A glycine, with no side chain to shield its backbone, sits in a loop at the site we are looking at, among lysines, serines and a leucine. It belongs to our target, large ribosomal subunit protein eL18 from an unclassified member of Candidatus Micrarchaeota. Every structure here is computed, and every verdict rests on a predicted interface, with no affinity measured.

The target sequence, possibly one domain of the protein: MVKKGPENIQTRKLAANLEATGRKNKSGLWERVASILNKPSRSRCEVNLDRLDKITKEGDTAVVAGKILGNGALTHKLTIAYWKASASALEKIKASGSKAMTLAEMAEKNPKGSKTILVK

Our starting point, an 87-residue minibinder: DLLEELIRFAYRNYRIREKVKKRAKTKKDKKFYKSLKSQSSIALSAIIKLYLEGQSPDYVREEMEDFQKELYYFLKNNREESIKLLQ

Computed backbone of the complex, before any changes:
């Protein structure tokens, strides 16, 4: 059965808000994230924790323009903004002492997208 | 029926873990088993919890799909042990 309801509406609203934030603040990051989120679901990126761990360092802020999957582990603390994450990914992120937040929350706190690593 | 899907899903994962457990002889094999068990236990527990909470069938199915992708990547990243112990 195809998923219906407010999550689909929220994803469209999220992409629109991020695009507007990017234009308002001249942030290529948020415009790029909005573009990725507007792609068909079959085209969205999936990022495992082991890849996220390899490309980051202690204390980095990662903006994941896709879904986080729970294969592997984090060996250092991150601040992570994401669209979706599997239950196992969220448990492992919490266990590592990392902070997780939504893309909307990150855009509100960091509208220019400064000092972030885009993971796609 | 979602309950039947969940039972089959859990049983398949039980069989995979038991097969590896029985065949794991070396220290390297046992580390592979421990990692497999840990990965699958976290995901399976979360999925069962979502089902028992009455979450939508589509959401529960999405989590089962996510676990299957995670298992695929785990086995792919550990190809030698996967071939040895699962075939």
């Amino acid at each position: 059965m195809v998923k219906k309801g407010p999550e689909n509406i929220q994803t469209r609203k999220l992409a629109a808000n991020l695009e507007a934030t990017g234009r308002k603040n001249k942030s290529g990051l948020w415009e790029r994230v909005a573009s990725i989120l507007n792609k068909p679901s079959r085209s969205r990126c999936e990022v495992n924790l082991d890849r996220l761990d390899k490309i980051t360092k202690e204390g980095d802020t990662a903006v994941v323009a896709g879904k986080i999957l729970g294969n592997g582990a984090l060996t250092h603390k991150l601040t992570i903004a994401y669209w979706k994450a599997s239950a196992s990914a969220l448990e492992k992120i919490k266990a590592s002492g990392s902070k997780a937040m939504t893309l909307a929350e990150m855009a509100e706190k960091n509208p220019k997208g400064s000092k972030t690593i885009l993971v796609k | 029926d979602l309950l039947e899907e969940l039972i089959r899903f859990a049983y398949r994962n039980y069989r995979i873990r038991e097969k590896v457990k029985k065949r794991a002889k070396t220290k390297k094999d046992k580390k592979f088993y421990k990692s497999l068990k840990s990965q699958s236990s976290i995901a399976l527990s979360a999925i069962i919890k979502l089902y028992l909470e009455g979450q939508s069938p589509d959401y529960v199915r999405e989590e089962m799909e996510d676990f299957q992708k995670e298992l695929y990547y785990f086995l792919k990243n550990n190809r030698e042990e996967s071939i040895k112990l699962l075939q």

That glycine is the target's G70. The binder faces it with helices 2 and 3. Edits always refer to the binder, and the residues they contact belong to the target.

We begin with I42K/D58Y/E70Y. I42, on helix 2, packs against S88. On helix 3, D58 grazes K3, while E70 rests on L69 and G70 and hydrogen-bonds to S86, S88 and the G70 backbone. In silico, affinity falls far below that of the starting design, and no reliable complex emerges. Tyrosine probably cannot reproduce the bonds of a compact carboxylate, though the edits are not separable.

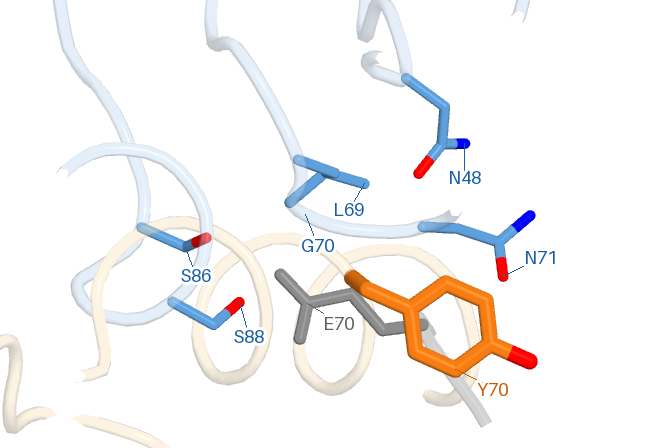
E70Y overlaid on the earlier pose near target G70, S86 and S88, with the old side chain gray, the new one orange and target residues blue. Only one of the repeated predictions is pictured each time, with dashes for its possible hydrogen bonds; the text goes by what most predictions agree on, which may be fewer bonds.

Next comes Q39E/I42V/K69Y. Q39, on helix 2, hydrogen-bonds to K92 and the G70 backbone, and I42 leans on S88. The binder's K69, on helix 3, lies against L69 and forms a salt bridge with E46. Predicted affinity stands far below that of the running best, with the placement uncertain. Losing an amide donor, some packing and a charge pair may all contribute.

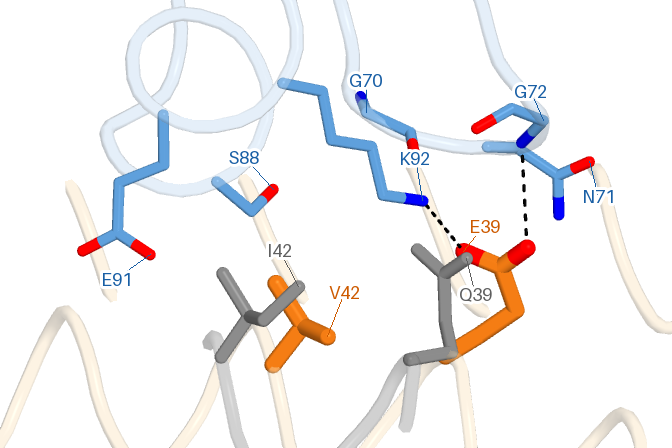
Q39E and I42V beside target G70, S88 and K92.

I42V/D58A/E70K alters the packing on S88, the light touch on K3 and the bonds around G70. The short version: likely much worse binding. There is no trustworthy pose, perhaps because lysine cannot accept the hydrogen bonds that glutamate can.

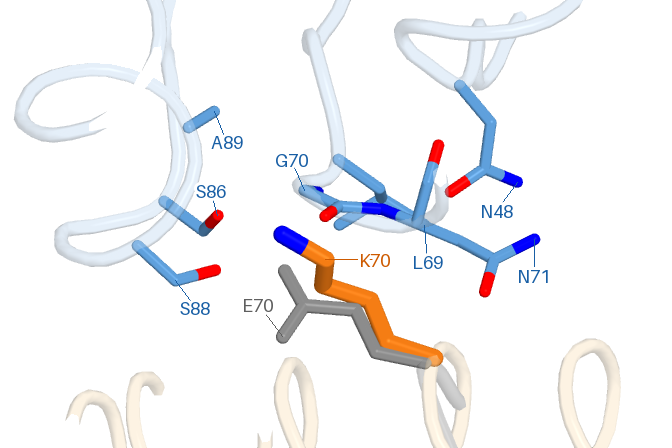
E70K overlaid on the earlier pose near target G70, S86 and S88.

E62Y/F74L/N77Y works along helix 3. E62 forms salt bridges with K3, K67 and K84, F74 brushes N71, and N77 brushes D50 and N71. Versus the running best, this variant is predicted to bind far worse, and it finds no settled position. I suspect the removal of an acid from that lysine cluster.

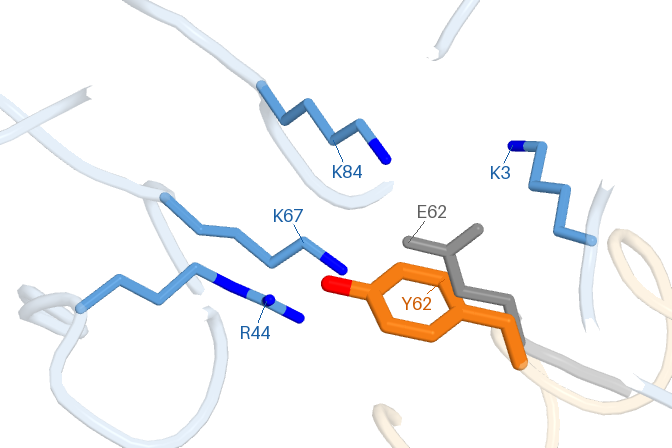
E62Y overlaid on the earlier pose among target K3, K67 and K84.

R15L/E53K/F67A changes a residue in each of helices 1, 2 and 3, none in steady contact with the target. If these edits are made, the binder is expected to bind better, so this becomes the running best. The new residues make no steady contact either, leaving the gain unexplained at the interface.

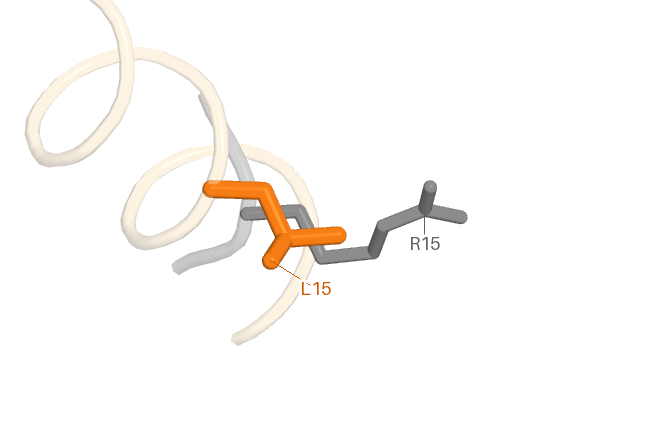
R15L, with no target residue near enough to draw.

Now take L50F/K69H. L50, on helix 2, skims A87, and the binder's K69 pairs with E46 and rests on L69. In silico, affinity declines steeply relative to the running best, and the docking becomes unreliable. Histidine is shorter than lysine and mostly neutral, which may cost the salt bridge, but the bulkier phenylalanine could matter too.

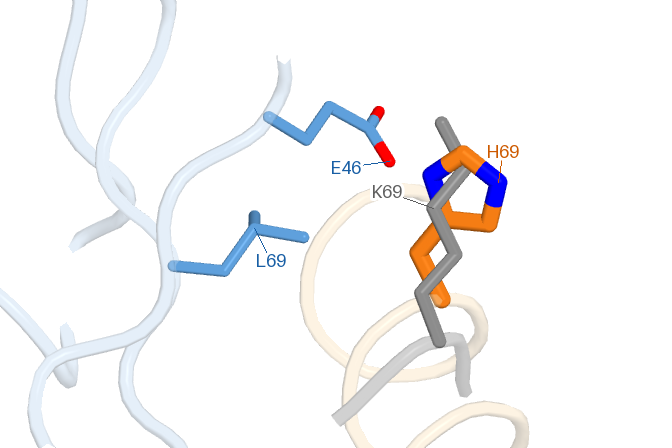
K69H beside target E46 and L69.

E63L/E70L replaces two helix 3 acids. E63 sits against S86 and A87 and bonds to the A87 backbone, while E70 bonds to G70, S86 and S88. Computed affinity ends up far below that of the running best, without a credible pose. Leucine side chains cannot hydrogen-bond, so those polar target groups would probably go unsatisfied.

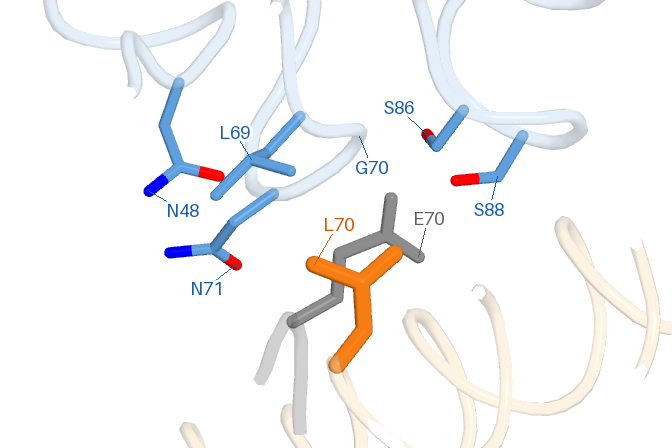
E70L near target G70, S86 and S88.

In V60I/F74L, both on helix 3, V60 has no steady partner and F74 just reaches N71. The short version: likely better binding, and we carry both edits forward. I60 still lacks a partner and L74 still grazes N71. However, the binder's E70 now packs on N71 and bonds to it through its own backbone, while the binder's Y73 loses its packing there. Helix 3 may sit more comfortably against this loop, though neither edit can claim the credit alone.

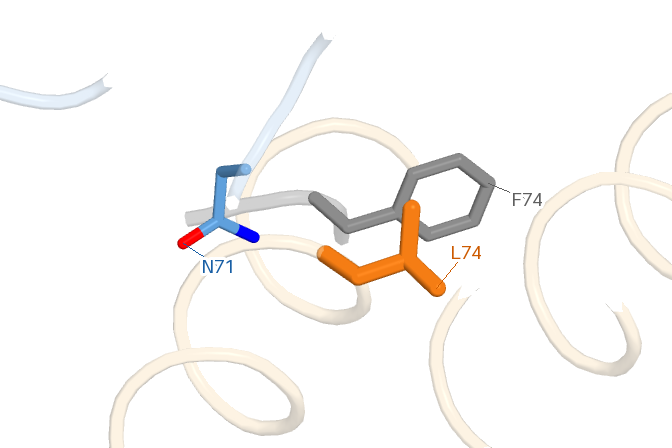
F74L beside target N71.

E63R/D66G/K69W removes the bond from E63 to A87 and the salt bridge from K69 to E46. Between them on helix 3, D66 pairs with K67 and packs against K67, L69 and S86. Versus the running best, the variant is modelled to bind far worse, with no dependable pose. It likely sacrifices too many polar contacts, and glycine may also loosen the helix.

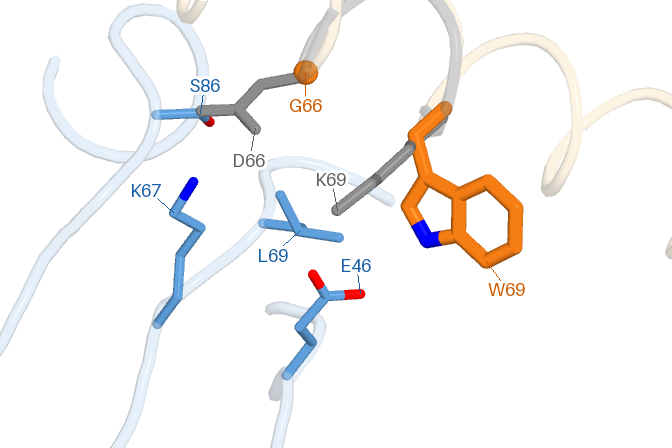
K69W and D66G overlaid on the earlier pose near target E46, K67, L69 and S86.

Consider Q39E/E62F/E70K. Q39 bonds to K92, E62 pairs with K67 and K84 while lying near the like-charged E7, and E70 engages G70, N71, S86 and S88. With these edits, we expect the binder to bind much worse. No clear complex forms, plausibly because both helix 3 acids are gone.

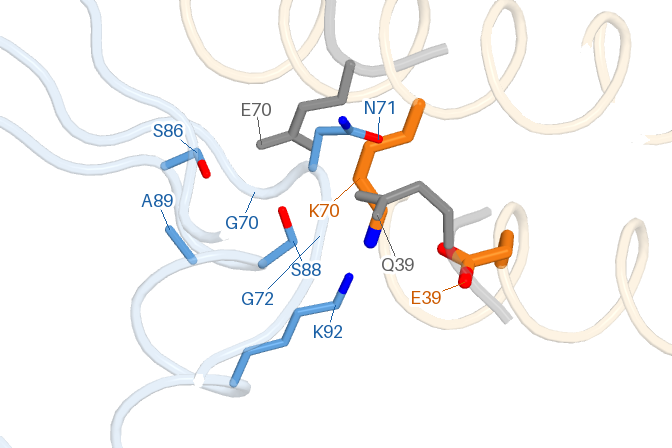
E70K and Q39E near target G70, S86, S88 and K92.

Q39R/E70Q/Y73F changes the partner of K92, the acid at the glycine loop, and a helix 3 tyrosine resting on L69. In silico, affinity drops far beneath that of the running best, and the pose is uncertain. Glutamine keeps glutamate's shape without its charge, so the charge may matter, although arginine beside K92 could be enough to explain the loss.

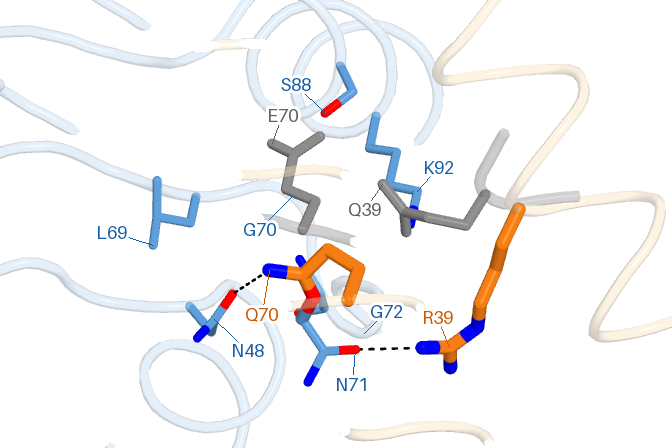
E70Q and Q39R near target G70, N71, S88 and K92.

With Q39K/L74Y, the old residues offer a hydrogen bond to K92 and a faint contact with N71. Predicted affinity sits far below that of the running best, with no convincing placement. Lysine may repel K92, and tyrosine may crowd the loop.

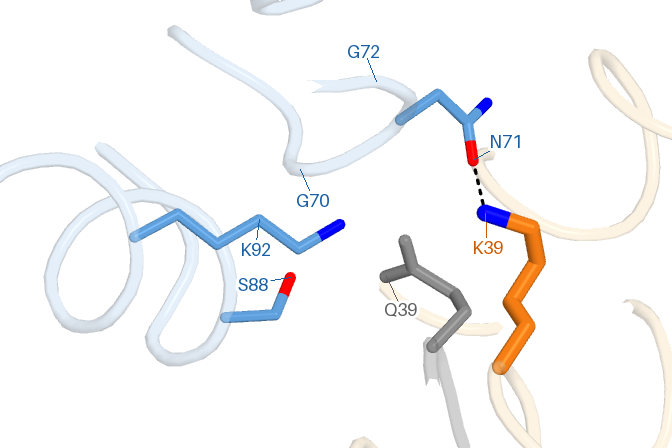
Q39K beside target G70, S88 and K92.

Q39M/E63R/D66F replaces the partners of K92, A87 and K67, respectively. The short version: likely far weaker binding. The modelling settles on no pose, probably because hydrogen-bond acceptors disappear along a lysine-rich surface.

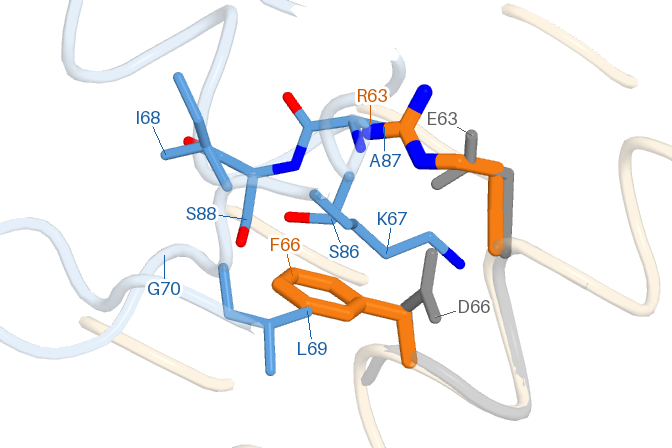
D66F and E63R overlaid on the earlier pose near target K67, L69, S86 and A87.

In A46D/E62D, the binder's A46, on helix 2, packs against A87, and E62 reaches K67 and K84. Versus the running best, predicted binding is far worse, and no reliable pose remains. Aspartate may be too short for the lysines at position 62, or too polar for the snug contact at 46.

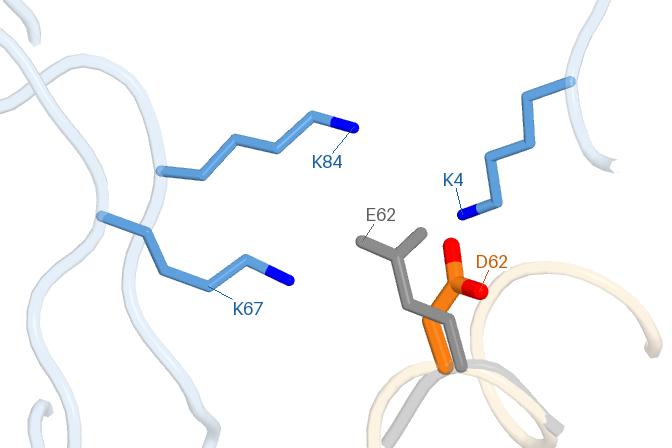
E62D overlaid on the earlier pose near target K4, K67 and K84.

On to I42R/K49R/D58E. I42 now lies against S88 and K92, K49 on helix 2 grazes E91, and D58 has no steady partner. If these edits are made, the binder should, by prediction, bind far worse. R42 does gain a salt bridge to E91, and the binder's Y73 packs on N48, while R49 and E58 make no steady contact. But the Q39 bond to K92 and the A46 packing on A87 vanish. The new charge pair apparently cannot make up for a disturbed helix 2.

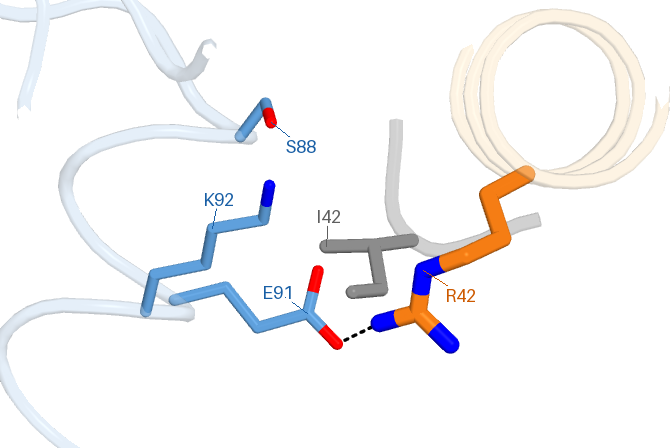
I42R beside target S88, E91 and K92.

I42F/Y59H/K69Y alters the packing on S88 and K92, a helix 3 residue with no steady contact, and the partner of E46 and L69. In silico, affinity declines relative to the running best. F42 spreads over S88, E91 and K92, the binder's Q39 packs on N71, and its K49 pairs with E91. H59 has no steady partner, and Y69 only skims E46 and L69. So a pose can survive without the E46 salt bridge, but its loss may outweigh the additions.

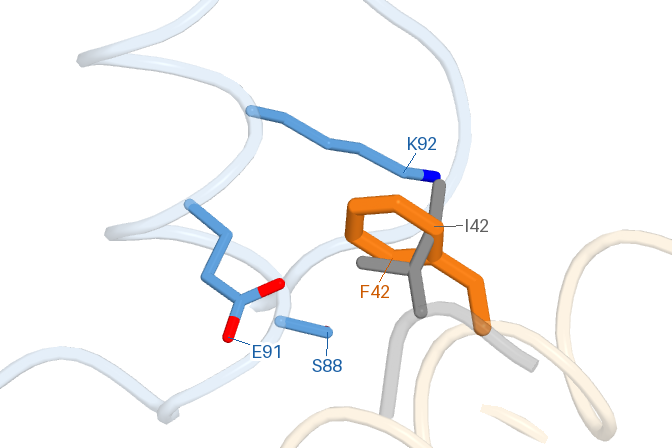
I42F against target S88, E91 and K92.

K49E/E65N/L74F involves light contacts with E91 at position 49 and N71 at 74, while E65, on helix 3, has no steady partner. Computed affinity stands far below that of the running best, without a secure pose. An acid near E91 may be repelled, but such slight contacts explain little.

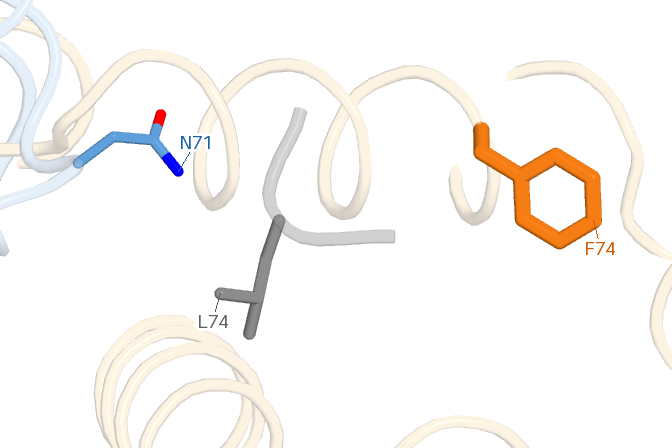
L74F overlaid on the earlier pose beside target N71.

In S41I/A43S/Y59K, S41 on helix 2 and Y59 on helix 3 have no steady partners, and A43 brushes S88. The short version: likely better binding, making this the running best. S43 still brushes S88, and I41 and K59 make no steady contact, so the contacts do not reveal why.

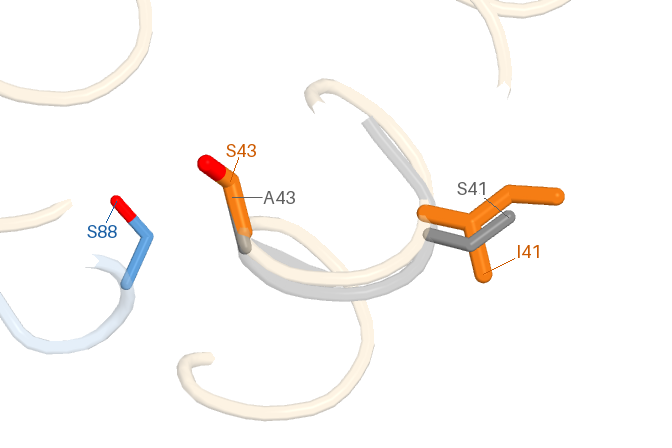
A43S and S41I, with target S88.

Q39I/S43A/A46L stays on helix 2, where Q39 now bonds to S88 and K92, S43 grazes S88, and A46 meets A87. Versus the running best, it is predicted to bind far worse. I39 packs on N71 without those bonds, A43 loses its contact, and L46 extends across A87, S88 and E91. The binder's K69 also stops packing on L69. Added bulk may shift the binder while polar contacts are lost.

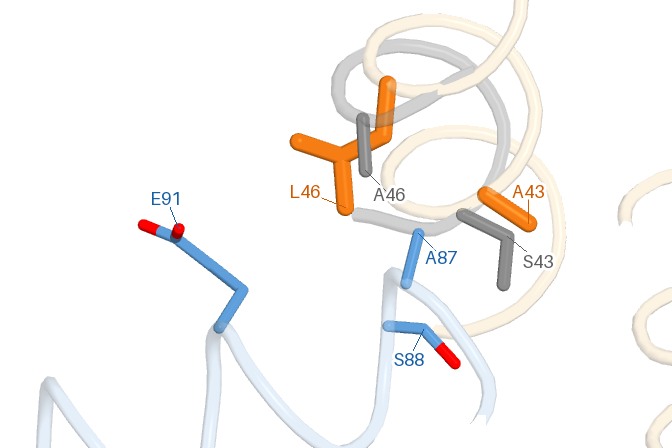
A46L and S43A near target A87, S88 and E91.

The overall best therefore combines R15L/E53K/F67A, V60I/F74L and S41I/A43S/Y59K. It has a confidently modelled interface and is predicted to bind far better than the start.

Here is its sequence: DLLEELIRFAYRNYLIREKVKKRAKTKKDKKFYKSLKSQSIISLSAIIKLYLKGQSPDKIREEMEDAQKELYYLLKNNREESIKLLQ

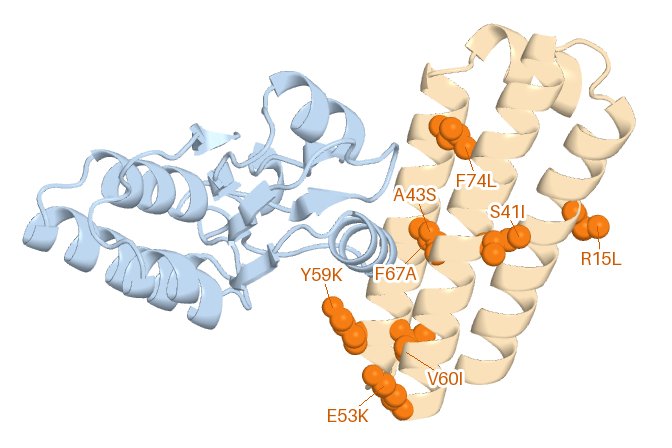
The final complex, target pale blue and binder pale orange, with side chains that differ from the start as orange spheres.

So what does this target want? Every variant changed several residues, so the case for any single position is an inference. On binder helix 3, the predictions favor E70 to bond with the target's G70 backbone, S86 and S88, and E63 to bond with its A87 backbone. They favor acids E62 and D66 facing the target's K67, with E62 also reaching K84. The binder's K69 and Y73 meet the target's E46 and cover its L69. On helix 2, they favor the amide of Q39 for the target's S88 and K92, the modest hydrophobe I42 against those same residues, and the small A46 against its A87.

They disfavor stripping or reversing those charges, placing a positive residue at binder position 39, and trading hydrogen bonds for bulk. The predicted gains all come from edits at the rim or away from the target, with the central side chains left intact.